# Tuning an antibody against a DRTGG domain protein

The target is a DRTGG domain-containing protein from an Erysipelotrichaceae bacterium: MKISELIEKTGFSLATRNLETEAEVTGVYCGDLLSWVMGRGEPGQAWITVQVHNNVIAVALLREFSCVIIADGAMVSEDLIQKAEEEQLVLIESKLPVYETAQKLNALGL

The starting binder is an antibody Fv: VH: EVQLQQSGADLVKPGASVKLSCTASGFTDGDYLIHWVKQRPEQGLEWIGRIYMAYGLVKYDPKFQGKATITTDTSSNTAYLQLSSLTSEDTAVYYCASFDLMSSTPFTYWGQGTSVTVSS VL: DIQMTQSPASLSASVGETVTITCRASGNIFKRLAWYQQKQGKSPQLLVYSASSLEDGVPSRFSGSGSGTQYSLKINSLQPEDFGSYYCQHVRISTVTFGGGTKLEIK

Folding the sequences together gives this model.
Amino acid sequence: MKISELIEKTGFSLATRNLETEAEVTGVYCGDLLSWVMGRGEPGQAWITVQVHNNVIAVALLREFSCVIIADGAMVSEDLIQKAEEEQLVLIESKLPVYETAQKLNALGL
Amino acid sequence: EVQLQQSGADLVKPGASVKLSCTASGFTDGDYLIHWVKQRPEQGLEWIGRIYMAYGLVKYDPKFQGKATITTDTSSNTAYLQLSSLTSEDTAVYYCASFDLMSSTPFTYWGQGTSVTVSS
Amino acid sequence: DIQMTQSPASLSASVGETVTITCRASGNIFKRLAWYQQKQGKSPQLLVYSASSLEDGVPSRFSGSGSGTQYSLKINSLQPEDFGSYYCQHVRISTVTFGGGTKLEIK
Repeated sequence: MKISELIEKTGFSLATRNLETEAEVTGVYCGDLLSWVMGRGEPGQAWITVQVHNNVIAVALLREFSCVIIADGAMVSEDLIQKAEEEQLVLIESKLPVYETAQKLNALGL
Repeated sequence: EVQLQQSGADLVKPGASVKLSCTASGFTDGDYLIHWVKQRPEQGLEWIGRIYMAYGLVKYDPKFQGKATITTDTSSNTAYLQLSSLTSEDTAVYYCASFDLMSSTPFTYWGQGTSVTVSS
Repeated sequence: DIQMTQSPASLSASVGETVTITCRASGNIFKRLAWYQQKQGKSPQLLVYSASSLEDGVPSRFSGSGSGTQYSLKINSLQPEDFGSYYCQHVRISTVTFGGGTKLEIK
């Protein structure tokens, strides 16, 4: 499933509006403890987290996540968006809590 | 202070393999990247790939997929570059360089380079 | 992926001249560009990061500039120790891309 299709079907908001959304999403990883995410994530996964620290970008790029979904309406600053766009990392926002965000993706077959 | 010490020069035959090392000191943990860079005689710098030392996460330039294998020994803060099926085009100096994940300054620290010569 | 085109490939100049080396990216790189100097037989050394910030210890006759897809390294009043090779680099957290290099030789 392409990121663009994921956004359309979930109704989540694209925070990084200047980026292309054609990469494939091959699975989902949920977690906020960055050391566990680094150890357990897999390339191509969409990463669901409430973390908004700049280290989110480094973790996502090094694990090769397809995108990051910031859940539970956590505040995504303009600085984080700008840095994500510079690194070509797609950020998406969900107002749903983590579990309900993951349920939407699961319903799509992820 | 960060220092990167590379293994010594190698003279190898075509078709063989070679494994180069880069040992880092001055880091407090494995939360850094080691990049590998190739430079053929009188040629430019080519990025081969990198490894995240703490987790062994590797990324390669597509040109080096299948040629290069990057690994780490976390207990010794050593990254390795293995080159397989050597040809004359693999004759080069190979550098390692470090990258701080929290900095916008790229390769501040470089190893001294390891010369690999492939000849019959 | 972003490709870096560096020009000229070689340059001859005299001591005291001012030279400019350029680097063009195939897409916006947001000033995430570094310049390196490599003297013969030595490892590269960082000169400039973030397009225009000088690394500590680099003489002020070096300056970097640019934005978007176009970047330049300028060397004012060329000194004998400035001869060697120069490389631009697009810097990302996970990967990097070098320009083709510029060999600066004494005329």

The site is mostly helical. It offers a hydrophobic patch (target M38, A58, L61 and L62) and acidic side chains (target E64, E86 and E87).

Binder residues are marked heavy or light, and numbering runs sequentially along each chain. Each step mutates the baseline, the best design so far. All structures and binding effects here are computed, not measured.

## Step 1

The heavy chain takes R to S at position 50 and Y to S at position 55. The arginine grazes target L62, and the tyrosine rests against target M38 and G39. Does this weaken or strengthen predicted binding?

Result: It weakens it greatly. No reliable complex emerges, perhaps because serines cover too little surface. The baseline stays.

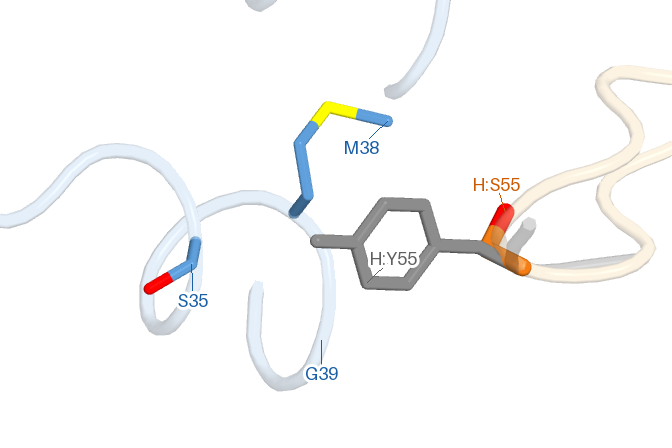
Heavy Y55S overlaid on the baseline pose, with the old side chain gray, the new orange, and target S35, M38 and G39 blue. Throughout, dashed lines are the polar contacts of just the one model drawn; the description keeps to bonds found in a majority of the models.

## Step 2

Y to R at heavy position 55 replaces that same tyrosine. S to N at light position 94 replaces a serine that brushes target L61 and L62. Going by prediction, would I regret ordering this?

Result: No, predicted binding improves, and this becomes the baseline. Heavy R55 still touches target M38 and hydrogen-bonds to the target S35 backbone, while light N94 bonds to the target L61 backbone. Either bond could explain the gain.

Elsewhere, light R32 adds a salt bridge to target E86, heavy L57 replaces heavy L33 against target L62, and light R92 loses its bond to the target E87 backbone.

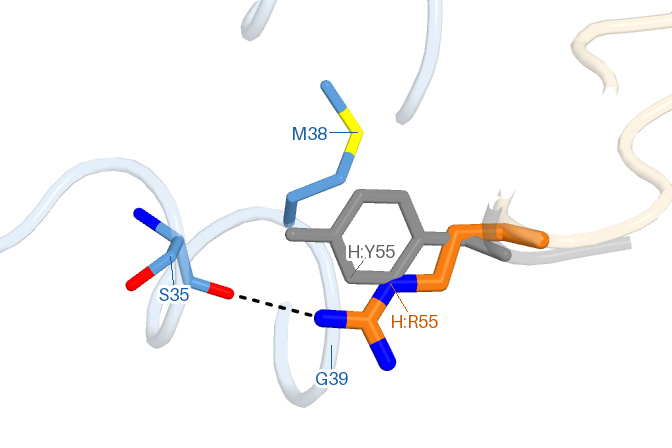
Heavy Y55R beside target S35, M38 and G39.

## Step 3

Next come S to T at heavy position 103, which has no lasting contact, and F to Y at light position 30, which leans on target E86. Does predicted binding improve?

Result: No, it's roughly neutral, and neither mutation is kept. The tyrosine also reaches target E85, but heavy L101 leaves target L62, so the effects may cancel.

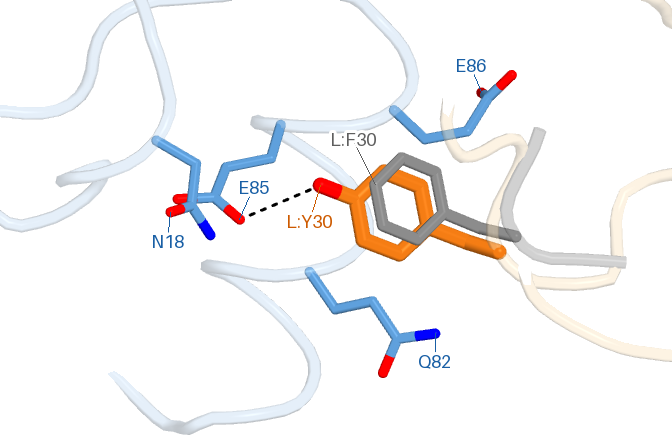
Light F30Y near target Q82, E85 and E86.

## Step 4

L to F at heavy position 57 changes a contact with target L62 and R63. The light chain takes F to I at position 30, beside target E86, and I to D at position 93. Light I93 nestles against target A58, L61, L62 and E87, with a backbone hydrogen bond to the last. Is this a worse predicted binder than the baseline?

Result: Yes, far worse, and it is dropped. Its placement is uncertain, but aspartate plausibly suits neither hydrophobic nor acidic neighbors.

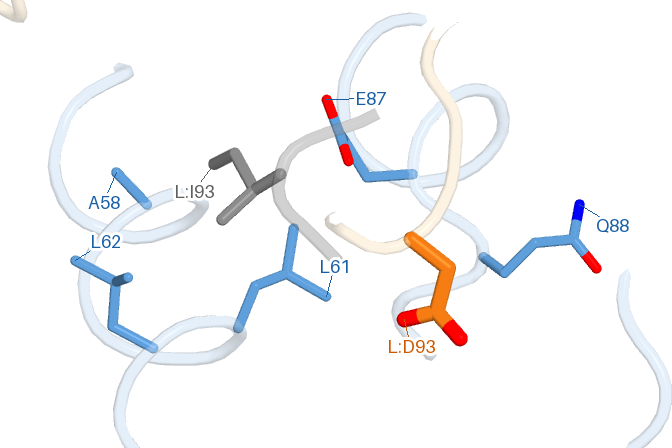
Light I93D on the baseline pose, among target A58, L61, L62 and E87.

## Step 5

S to P at heavy position 104, which lacks steady contact, accompanies N to L at light position 94, which bonds to the target L61 backbone. Is the target predicted to be held more firmly?

Result: No, much less firmly, so the baseline stands. There is no dependable pose. Leucine's side chain cannot hydrogen-bond, and proline may also distort its loop.

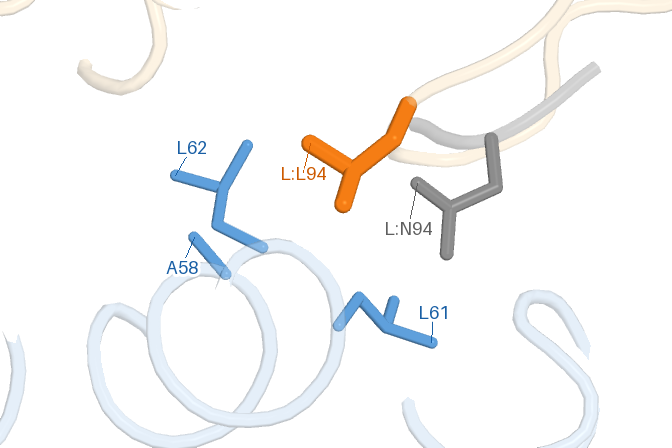
Light N94L on the baseline pose, with target A58, L61 and L62.

## Step 6

N to L at light position 94 returns, with M to H at heavy position 102 and R to T at light position 32. The methionine touches target N55, and the arginine forms salt bridges with target E86 and E87. What would you anticipate?

Result: A steep predicted decline, and nothing is kept. No convincing complex forms, possibly because both the salt bridges and the asparagine's bond are forfeited.

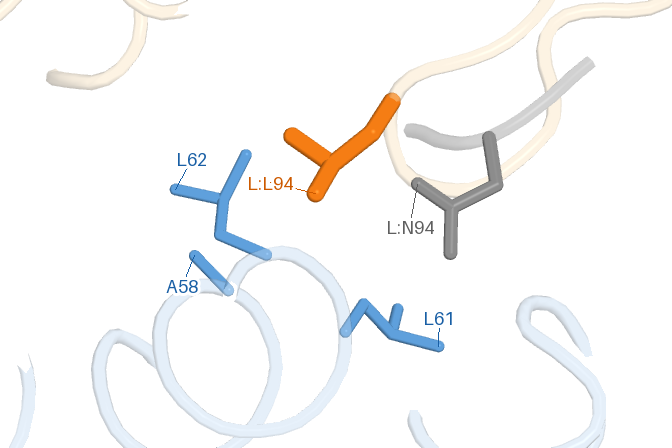
Light N94L overlaid on the baseline pose, near target A58, L61 and L62.

## Step 7

L to F at heavy position 33 alters a faint contact with target L62. The light chain takes R to H at position 92 and I to R at position 93, on the hydrophobic patch. In this baseline, light R92 bonds to the target E86 backbone and lies against target E87 and Q88. Does the modelled association weaken or strengthen?

Result: It weakens sharply, and the variant is discarded. The pose is unresolved, though a charge at light 93 may again be costly.

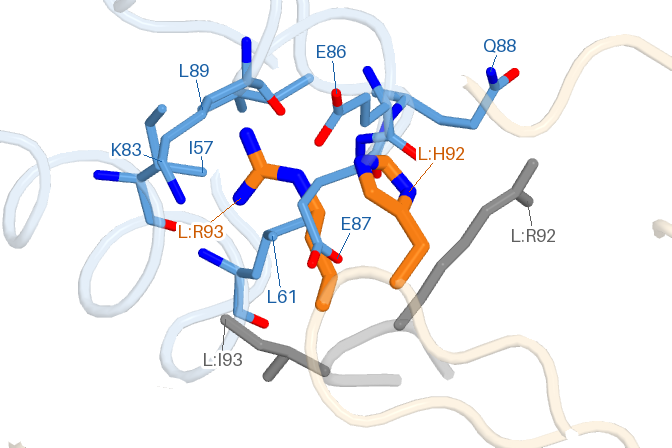
Light I93R and R92H on the baseline pose, with target L61, E86, E87 and Q88.

## Step 8

Y to W at heavy position 52 enlarges a ring resting on target M38 and L62. R to H at light position 92 again replaces the partner of target E86, E87 and Q88. Would I regret ordering this pair?

Result: Probably; predicted binding is far worse, and the baseline holds. Without a trustworthy pose, tryptophan's bulk and histidine's shorter reach are both suspects.

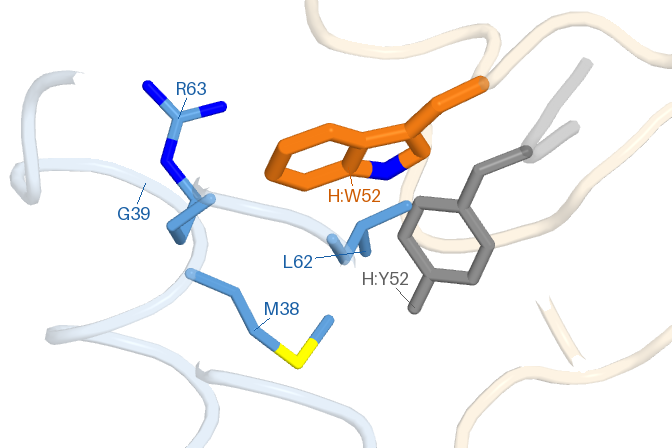
Heavy Y52W beside target M38, G39, L62 and R63.

## Step 9

This step makes L to S at heavy position 33, which skims target L62, and N to Y at light position 94, the partner of the target L61 backbone. Does computed binding improve?

Result: No, it gets much worse, and both are dropped. The antibody finds no clear placement; tyrosine may be too large to reproduce asparagine's bond.

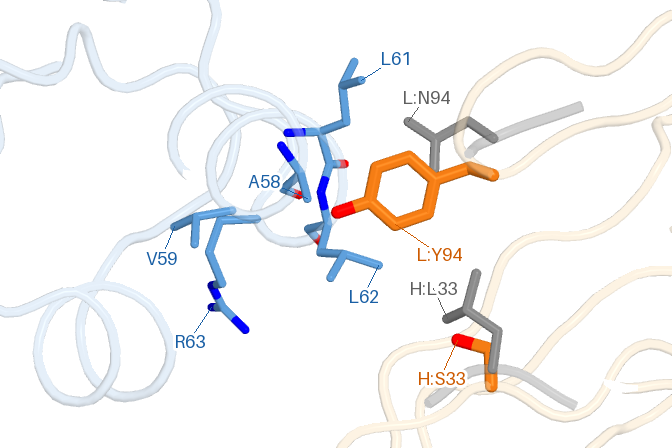
Light N94Y and heavy L33S on the baseline pose, near target L61 and L62.

## Step 10

The heavy chain takes Y to I at position 52 and S to D at position 104, alongside I to K at light position 93. The original tyrosine and isoleucine both contact the hydrophobic patch, while the serine has no steady partner. Is predicted binding worse than the baseline's?

Result: Yes, far worse, so nothing carries forward. Poorer hydrophobic packing is a reasonable guess, with no reliable structure to confirm it.

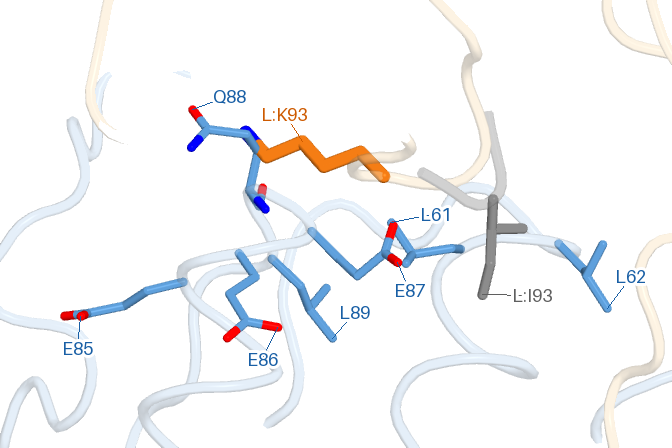
Light I93K on the baseline pose, with target L61, L62, E86 and E87.

## Step 11

The light chain takes F to H at position 30, R to Y at position 32 and R to K at position 92. All the originals touch target E86, and both arginines engage target E87. Is the modelled grip any firmer?

Result: No, it is far looser, and the baseline remains. The pose is uncertain, but losing light R32's charge beside the glutamates probably contributes.

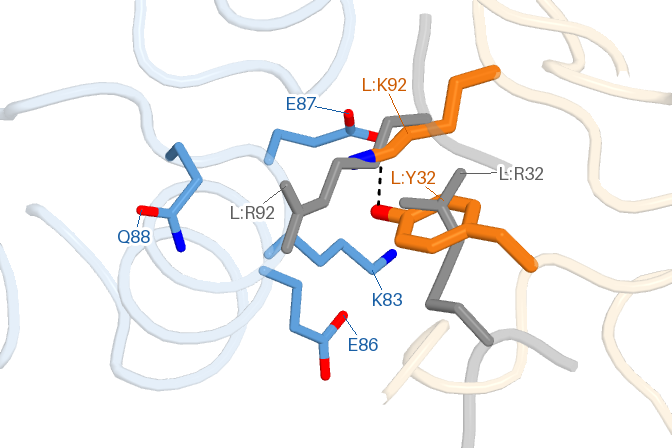
Light R32Y and R92K near target K83, E86, E87 and Q88.

## Step 12

L to F at heavy position 101 changes a contact with target L62. I to L at light position 93 reshapes the residue against target A58, L61, L62 and E87. What outcome would you expect?

Result: A large predicted decline, so neither is kept. Heavy F101 reaches target A58 as well as L62. Light L93 keeps its backbone bond but no longer fits against target L62 or E87, and light R92 loses target Q88. Isoleucine's shape may matter, though the phenylalanine could share the blame.

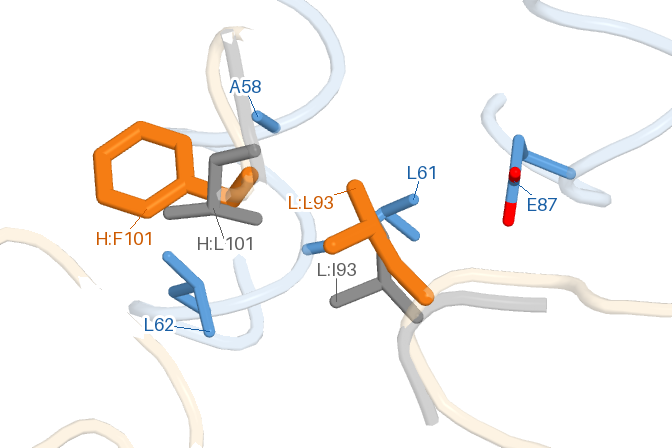
Light I93L and heavy L101F with target A58, L61, L62 and E87.

## Step 13

L to F at heavy position 101 now comes with R to L at heavy position 50, which grazes target L61 and L62, and F to V at light position 30, against target E86. Does predicted binding strengthen or weaken?

Result: It weakens greatly, with no settled pose, and the baseline stays. Heavy F101 has appeared in two large losses, which is suggestive, but it is not tested alone.

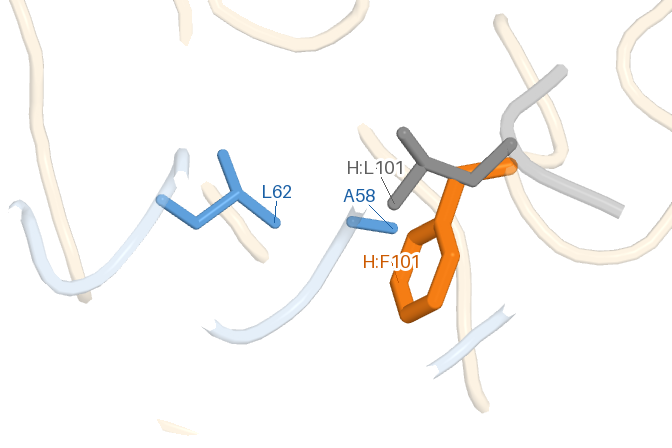
Heavy L101F beside target A58 and L62.

## Step 14

The heavy chain takes R to Y at position 50 and L to W at position 57, both beside target L62. F to N at light position 30 removes the ring on target E86. Is this an order I'd regret?

Result: Probably; computed binding falls steeply, and the variant is set aside. Its placement is unreliable, perhaps because the new rings crowd the patch.

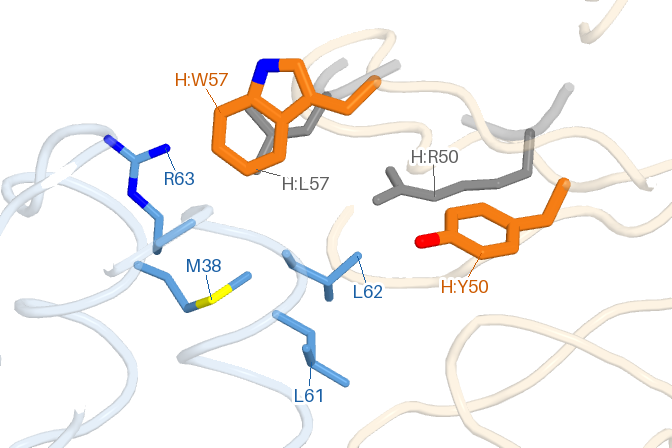
Heavy L57W and R50Y near target M38, L61, L62 and R63.

## Step 15

M to S at heavy position 102 shortens the residue touching target N55. It joins F to N at light position 30 and R to H at light position 92, both contacts of target E86. Does modelled binding improve?

Result: No, it is much worse, and none is kept. No credible pose emerges; the light mutations may loosen the hold around target E86.

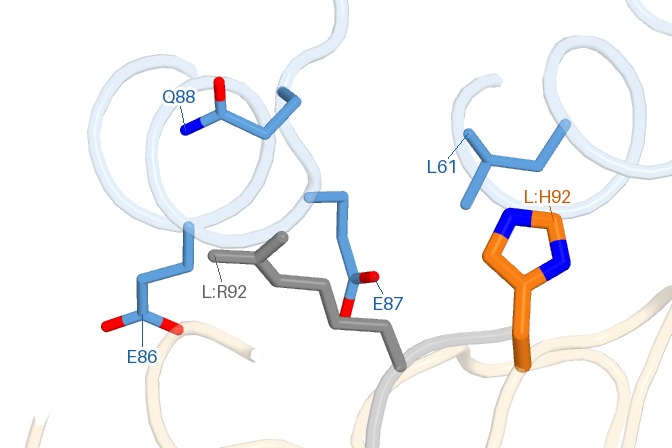
Light R92H with target L61, E86, E87 and Q88.

## Step 16

The heavy chain takes R to G at position 55 and K to P at position 59. The arginine engages target S35 and M38, and the lysine pairs with target E64. Is this predicted to bind worse than the baseline?

Result: Yes, far worse, and it is dropped. Neither replacement can supply those side-chain interactions, which may explain why no dependable complex appears.

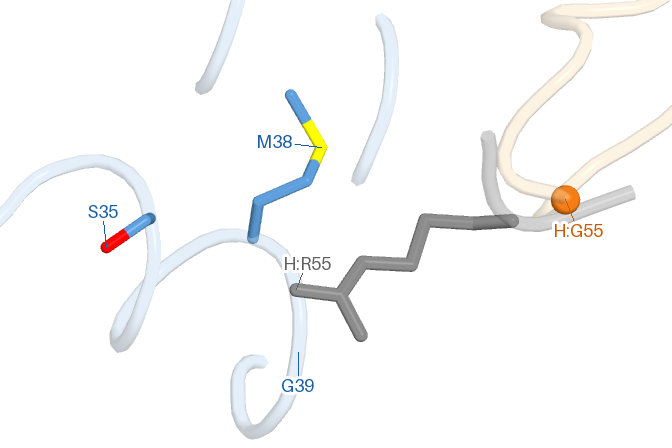
Heavy R55G on the baseline pose, beside target S35, M38 and G39.

## Step 17

The heavy chain takes D to N at position 31, M to K at position 102 and S to E at position 104. Only the methionine has a steady contact, with target N55. Is the target predicted to be bound more firmly?

Result: Yes, more firmly, and this becomes the baseline. None of the new residues holds a target contact, and heavy L101 leaves target L62, so the contacts do not explain the gain.

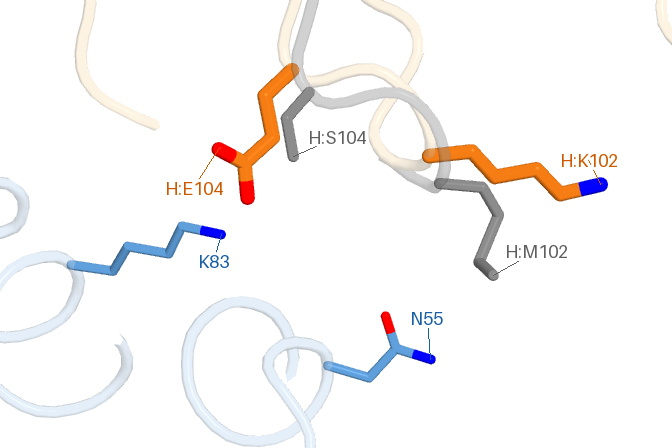
Heavy M102K and S104E with target N55 and K83.

## Step 18

F to Y at light position 30, against target E86, returns with P to A at heavy position 106 and T to S at light position 95, neither a steady contact. What would you anticipate here?

Result: A predicted improvement, and all three are kept. Light Y30 still rests on target E86 and the others gain no contact. Since the tyrosine was part of a neutral pair in step 3, subtle changes in loop shape may be responsible.

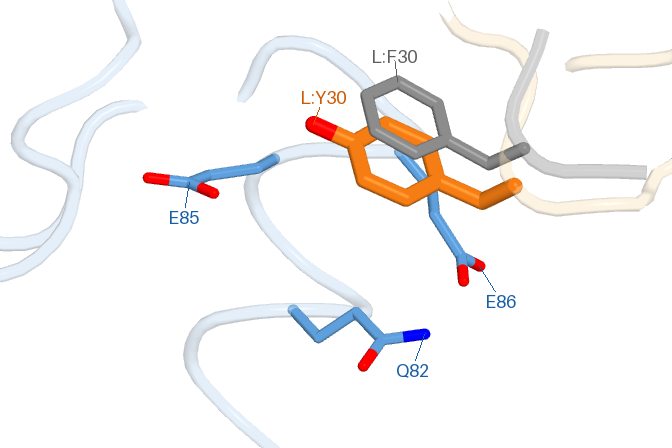
Light F30Y beside target Q82, E85 and E86.

## What this target wants

The best design comes from step 18, with a confidently modelled interface and far better predicted binding than the start: VH: EVQLQQSGADLVKPGASVKLSCTASGFTDGNYLIHWVKQRPEQGLEWIGRIYMARGLVKYDPKFQGKATITTDTSSNTAYLQLSSLTSEDTAVYYCASFDLKSETAFTYWGQGTSVTVSS VL: DIQMTQSPASLSASVGETVTITCRASGNIYKRLAWYQQKQGKSPQLLVYSASSLEDGVPSRFSGSGSGTQYSLKINSLQPEDFGSYYCQHVRINSVTFGGGTKLEIK

It carries heavy N31, R55, K102, E104 and A106, plus light Y30, N94 and S95.

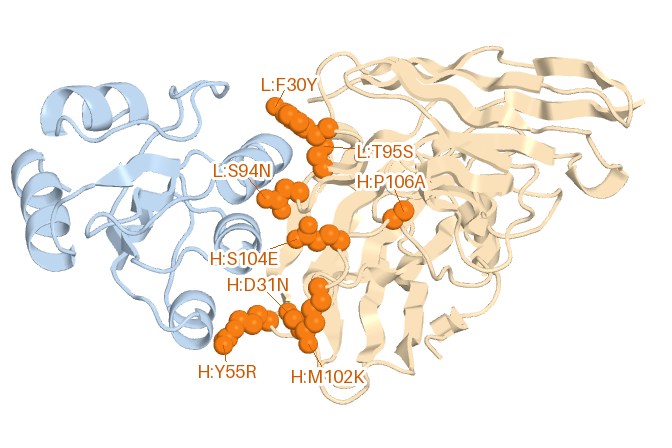
The final complex, with the target pale blue, the binder pale orange and mutated side chains as orange spheres.

The predictions favor closely fitted cover for the hydrophobic patch, from heavy Y52, heavy L57 and light I93. They also favor positive charges facing the acids, with heavy K59 at target E64 and light R32 at target E86 and E87. Heavy R55, light R92 and light N94 supply hydrogen bonds to the target backbone, while phenylalanine or tyrosine suits light 30.

Because mutations come in groups, individual blame is uncertain. Still, the predictions argue against charging or reshaping light I93, replacing light N94 with leucine or tyrosine, giving up either light-chain arginine at the interface, or adding bulkier rings around target L62. They leave more room for change at loop positions with little or no target contact.